Shaping a Minibinder for Pyridoxamine 5'-Phosphate Oxidase

Our target is pyridoxamine 5'-phosphate oxidase from Micrococcaceae: MTRRSNGPPPTIHAEEASGGSAPSAGLPAIPDQDNPVIELTEDECWDLLIGTMLGRLAVSVADKPELYPVNFLAHDRRILIRTMQGTKLVSMAINNKVALEADGRSLHSVWSVVVKGTARELITEAEITTAEQLSLRPWTASVKTTYVEIAPSQIRGRRIALADEFKLER

We start from a three-helix binder of 68 residues: DEEIKKRLKLLIENFKENMEVGMEPPDELVEQNKQWYEEFLKYNPDADEEIKKYIKELIELFEKYLSQ

The target's site combines hydrophobic side chains, including M53, L54, L73 and L136, with polar ones such as D47, N71 and R82. The binder meets it mainly through its first two helices. Every structure and binding effect here is computed rather than measured.

How does L11Q/N33E alter the way the binder recognises the target? Predicted recognition improves greatly. In helix 1, Q11 stays against target G51 and M53. In helix 2, E33 keeps a hydrogen bond to target N71 and adds a salt bridge to R82, though binder Q32 loses its own bond. The charge pair may explain the gain, but neither replacement is tested alone. Both enter the running best.

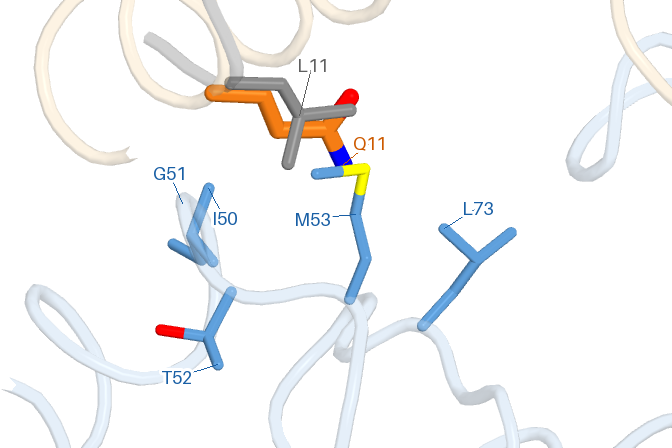
L11Q beside target G51, T52 and M53, with the old side chain gray, the new orange and target residues blue. Throughout, dashed lines are the polar contacts of just the one model drawn; the text goes by what most predictions agree on, which may be fewer bonds.

How does L29W/Q32N/W36D stack up against the running best on binding? Far behind, the prediction says. In helix 2, W29 loses leucine's contacts with target P69 and V70, while N32 makes no lasting contact. D36 trades broad aromatic packing for salt bridges to target R82 and R137, and binder E33 loses its bridge. The new charge pairs apparently cannot repay those losses.

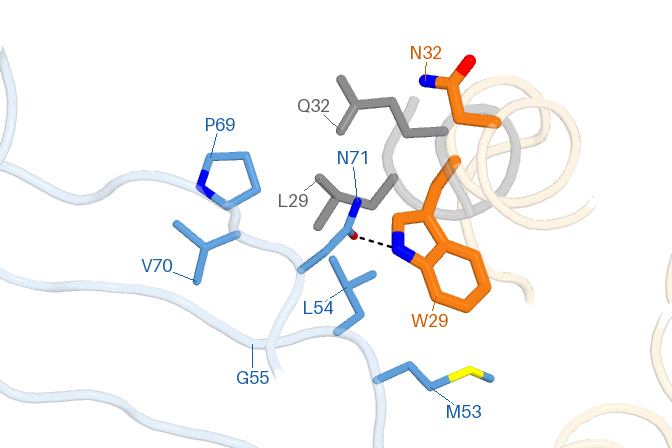
L29W/Q32N near target L54, P69, V70 and N71.

Does R7P/L10F/N18R reduce affinity for the target? Yes, predicted affinity falls sharply. F10 touches target G51 and R18 pairs with target D103, but P7 loses arginine's hold on target L73 and the L134 backbone. Proline probably also disturbs helix 1.

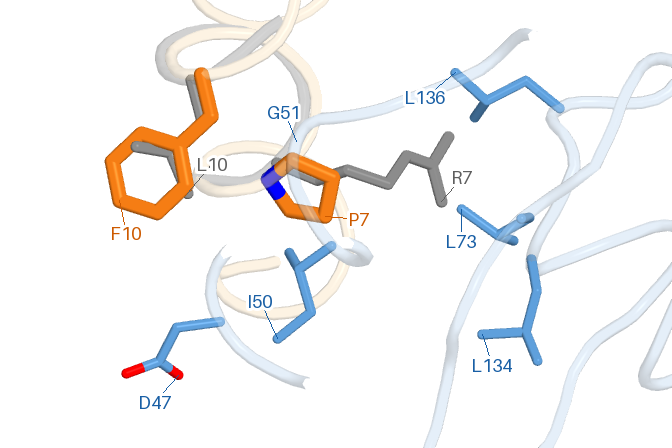
R7P/L10F near target I50, G51, L73 and L134.

What does R7Y/P25F do to recognition? It is predicted to worsen greatly. The replacements remove that same arginine and a loop proline resting on target L54. No reliable binding arrangement emerges, so we cannot say what the new rings touch.

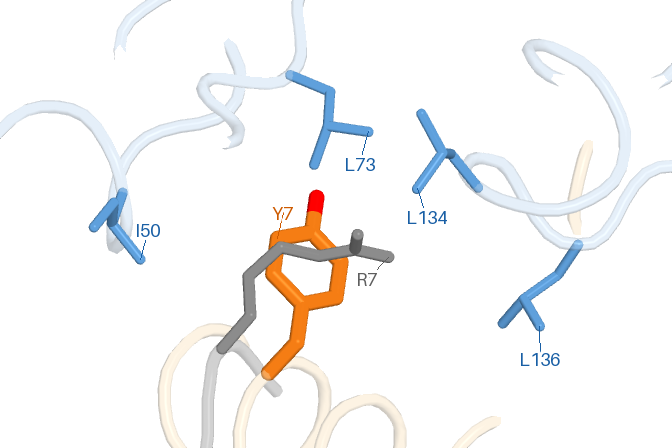
R7Y with target I50, L73, L134 and L136.

Where does R7Y/N18Y/V21I stand against the running best? Far behind in predicted binding. Besides R7, it alters N18, which bonds to the backbone of target R105, and V21, which lies against target R105 through L107. Its placement is too uncertain for contacts to explain the loss.

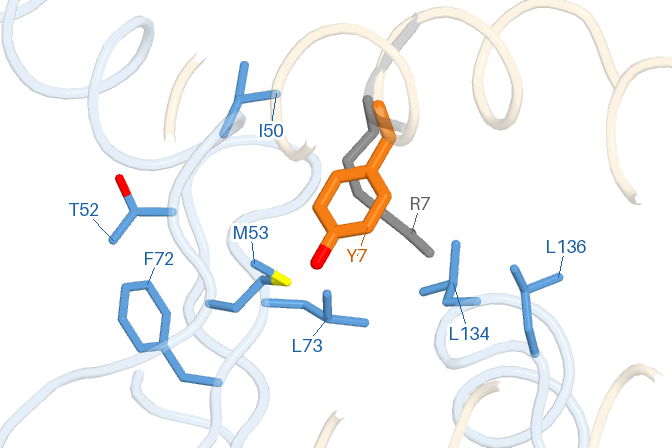
R7Y, overlaid on the earlier design's pose, near target I50, L73 and L134.

Does I4W/N18Q lower affinity? Yes, modelled affinity decreases. W4 reaches beyond target L136 to bond with the L134 backbone, while Q18 retains the bond to target R105. However, binder R7 shifts its bond from target L134 to A74, and binder L8 loses target L136. The bulky ring may be displacing useful neighbours.

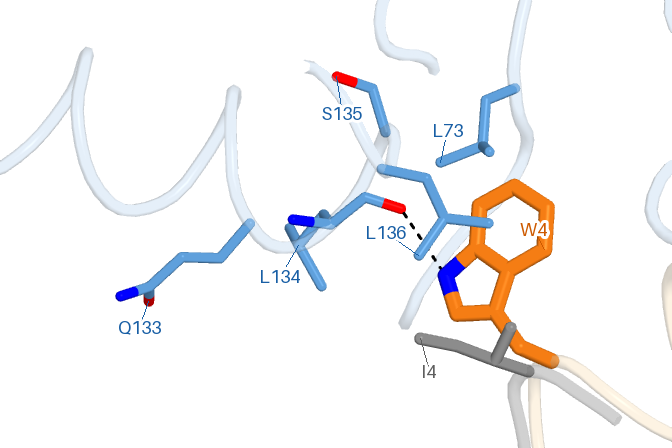
I4W beside target L73, L134, S135 and L136.

How does F15Y/F40M affect recognition? Computed recognition worsens. In helix 1, Y15 turns a glancing contact into bonds with the target's M53 and L54 backbone. In helix 2, M40 still meets target L136. Burying a hydroxyl or losing a ring could be costly, but the contacts alone do not explain this.

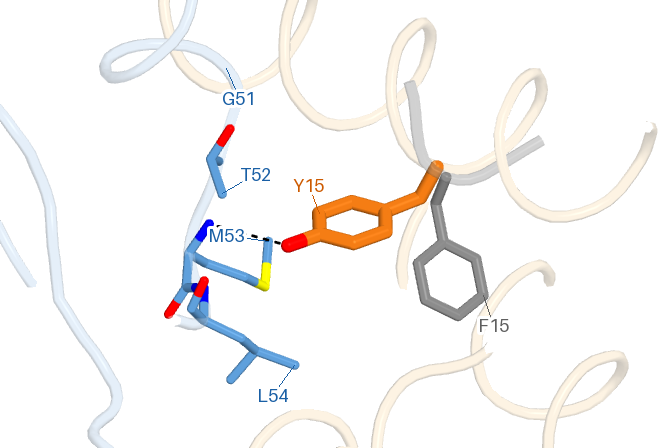
F15Y near target T52, M53 and L54.

How does L8I/W36T/Y43I compare on binding? It is predicted to trail badly. I8 only grazes target L136, and I43 shifts from target T140 to P138. Small T36 contacts target R137 but gives up R82, M84 and the S135 backbone, again suggesting that tryptophan's reach matters.

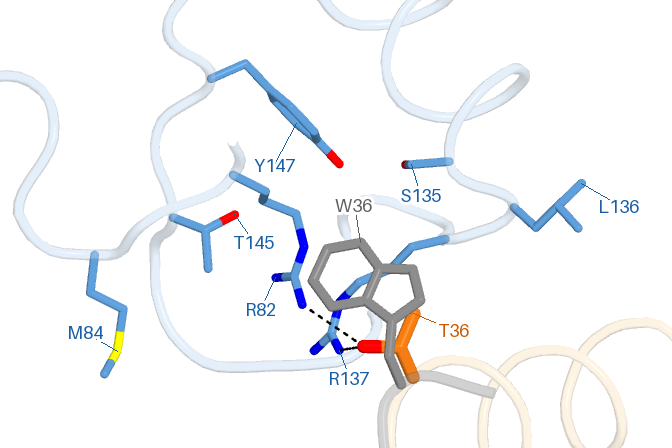
W36T among target R82, M84, S135 and R137.

Does K6Y/P25L/F40Y reduce affinity? No, predicted affinity increases. Y6 gives a previously unengaged helix 1 position a contact with target I50, while L25 and Y40 stay on target L54 and L136 respectively. Added hydrophobic packing is a plausible reason. All three replacements carry forward.

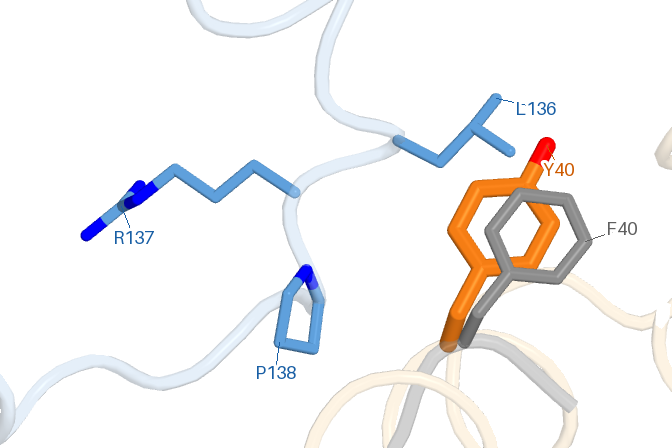
F40Y beside target L136, R137 and P138.

How does R7L/L10Q change recognition? It becomes much poorer in the prediction. L7 still touches target L73, but loses I50 and has no side-chain donor for the L134 backbone. Q10 keeps target I50 and loses G51. Hydrophobic contact alone seems insufficient at position 7.

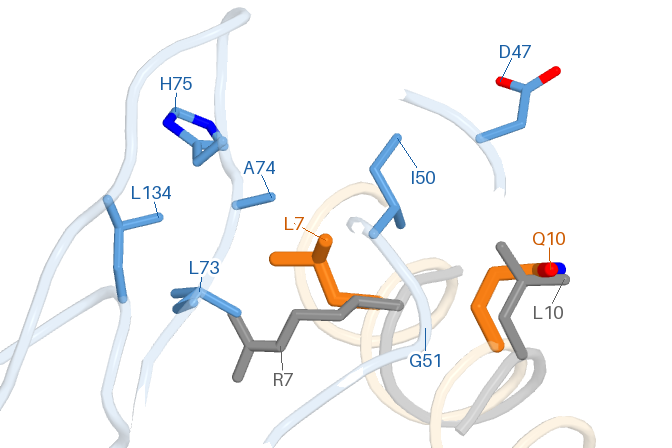
R7L/L10Q near target I50, G51, L73 and L134.

How does Y40V/I51V fare against the running best? Its computed binding is far behind. V40 still touches target L136, but V51 in helix 3 loses a faint contact there, and binder L8 and Y37 also let go. Smaller side chains probably loosen the cluster around this target leucine.

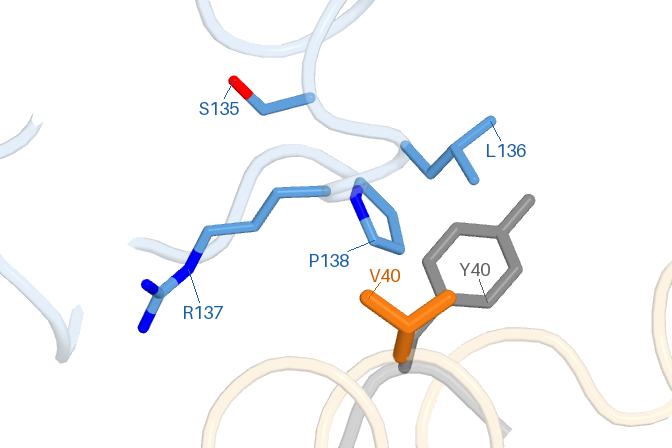
Y40V beside target L136 and P138.

Does R7Y/Q11L cost affinity? Yes, the predicted loss is large. L11 touches target G51 and M53 as glutamine does, whereas Y7 keeps target L73 but loses I50 and the L134 bond. That points toward position 7 without isolating it.

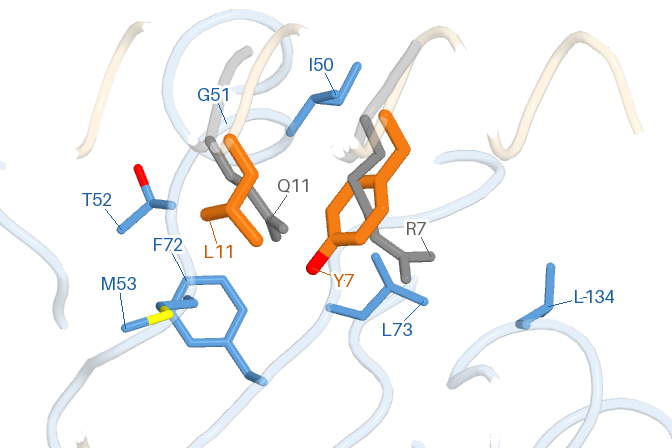
R7Y/Q11L near target I50, M53, L73 and L134.

What happens to recognition with R7E/M23R/E39A? It is expected to deteriorate sharply. E7 bonds to target H75, abandoning L73 and L134. In the loop, R23 pairs with target D103 but approaches positively charged R56, while A39 stays on target P138. Both the lost anchor and repulsion may contribute.

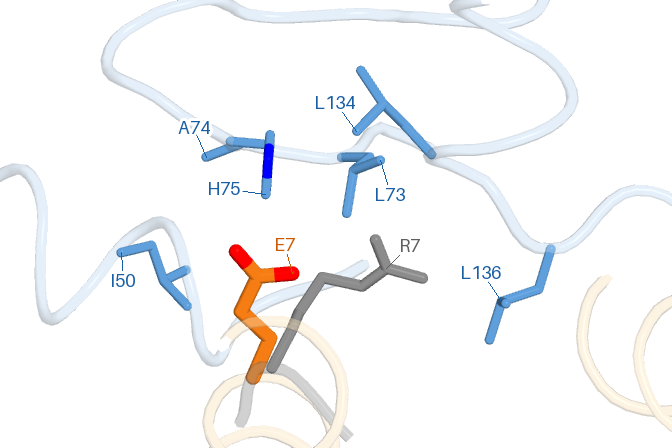
R7E near target I50, L73, H75 and L134.

How does Q11N/N18D stack up? Roughly level in predicted binding. Shorter N11 keeps target M53 but loses G51, and D18, like N18 in the running best, only brushes target R105. These small polar replacements seem tolerated, but are not kept.

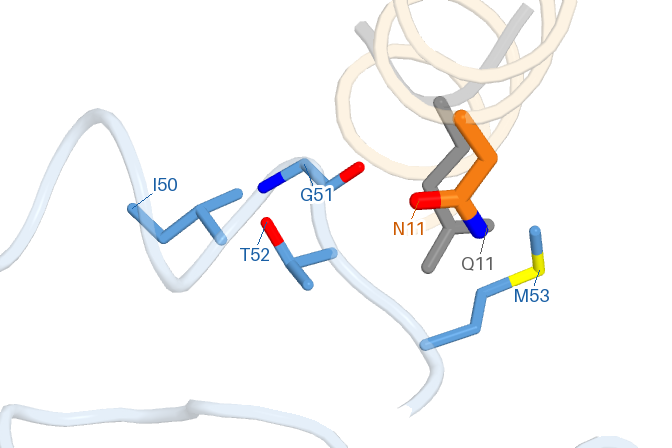
Q11N beside target G51, T52 and M53.

Does D1N/E39D/Y40F weaken binding? No, modelled affinity seems steady, and the running best stands. Position 1 remains unengaged, D39 keeps target P138, and F40 keeps target L136. The tyrosine hydroxyl looks dispensable.

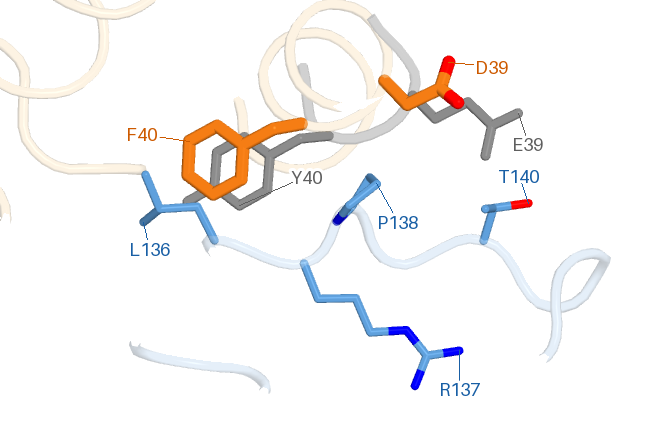
Y40F/E39D near target L136, R137 and P138.

How does L10K/N44T alter recognition? Predicted recognition improves. K10 exchanges leucine's packing on target I50 and G51 for a salt bridge to D47. Binder Y6 also bonds to that aspartate, and binder E39 pairs with target R137. Loop position 44 still only skims target P138. Better charge matching is the likely reason, and both replacements are kept.

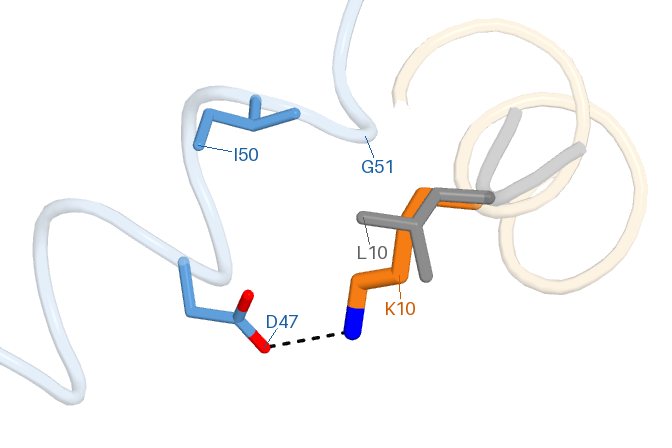
L10K beside target D47, I50 and G51.

Where does P26Y/Y40F place against the running best? About level in computed binding, so it is not adopted. Loop residue Y26 reaches target R56 and P69, where proline only grazes L54, and F40 adds target P138. Binder W36 gains target N71 but loses S135 and T145, perhaps cancelling the benefit.

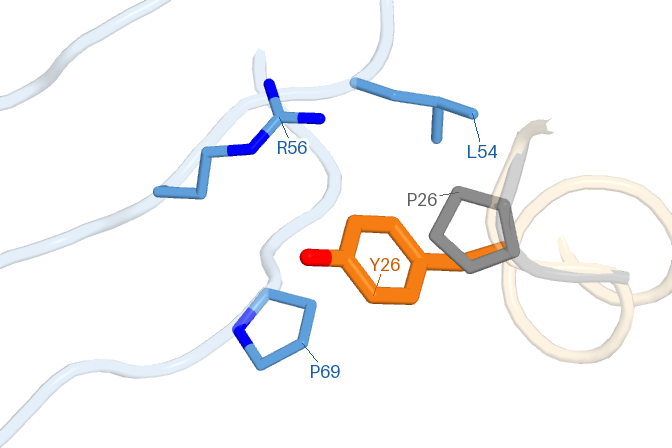
P26Y near target L54, R56 and P69.

Does F15M/P26Y reduce affinity? No, predicted affinity is about the same. M15 loses a marginal contact with target M53, while Y26 rests on target R56 and P69 and bonds to R56. Extra loop contacts again bring no evident net gain, and the running best stays.

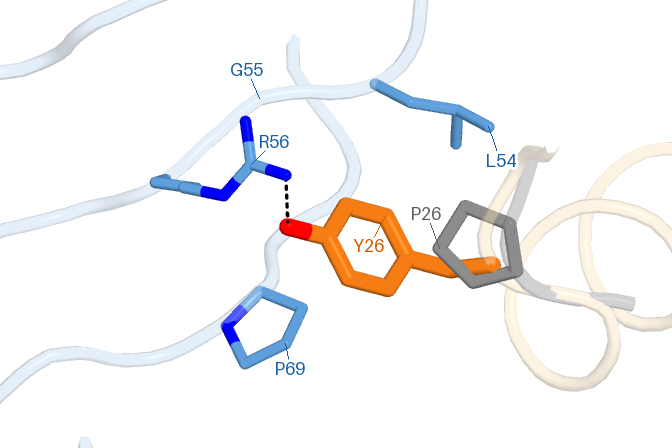
P26Y with target L54, G55, R56 and P69.

How does G22Y/E33Y affect recognition? The prediction is much worse. In the loop, Y22 makes new contacts with target D103 and R105, but binder M23 loses target D103 and G104. Y33 bonds to the backbone of target M53 and F72 yet forfeits the N71 bond and R82 bridge. Either trade could be responsible.

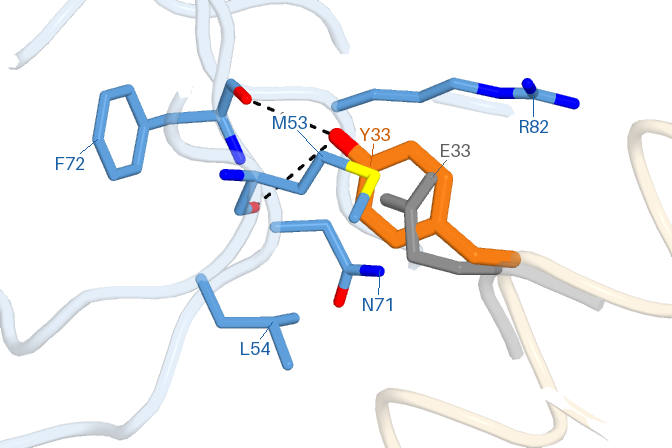
E33Y among target M53, N71, F72 and R82.

The best design overall carries K6Y/L10K/L11Q/P25L/N33E/F40Y/N44T and is predicted to bind far better than the start, with a confidently modelled interface: DEEIKYRLKKQIENFKENMEVGMELPDELVEQEKQWYEEYLKYTPDADEEIKKYIKELIELFEKYLSQ

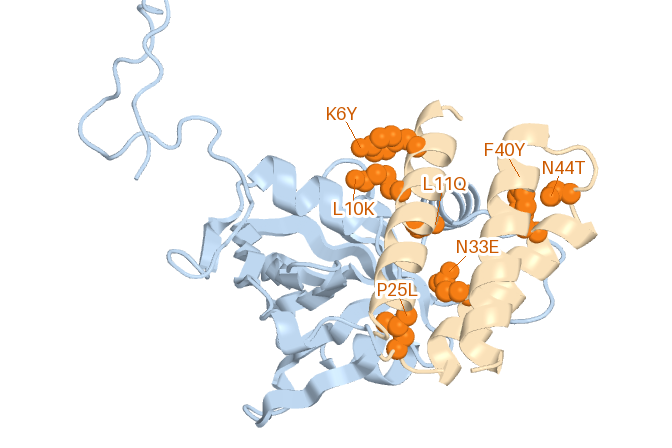
The final complex, target pale blue and binder pale orange, with side chains that differ from the start as orange spheres.

So what does this target want? On helix 1, the predictions favor arginine at position 7, lying against target I50 and L73 while bonding to the L134 backbone. Every design replacing it fares much worse, though always alongside other replacements. They also favor Y6 and K10 facing target D47, and an amide at 11 beside target M53. On helix 2, they favor leucine at 29 against target L54 and P69 through N71, glutamate at 33 for target N71 and R82, tryptophan at 36 spanning target R82 and the S135 region, and phenylalanine or tyrosine at 40 over target L136.

The predictions argue against shrinking the side chains around target L136, putting proline into helix 1, and adding bulky rings whose new bonds come at the expense of established contacts.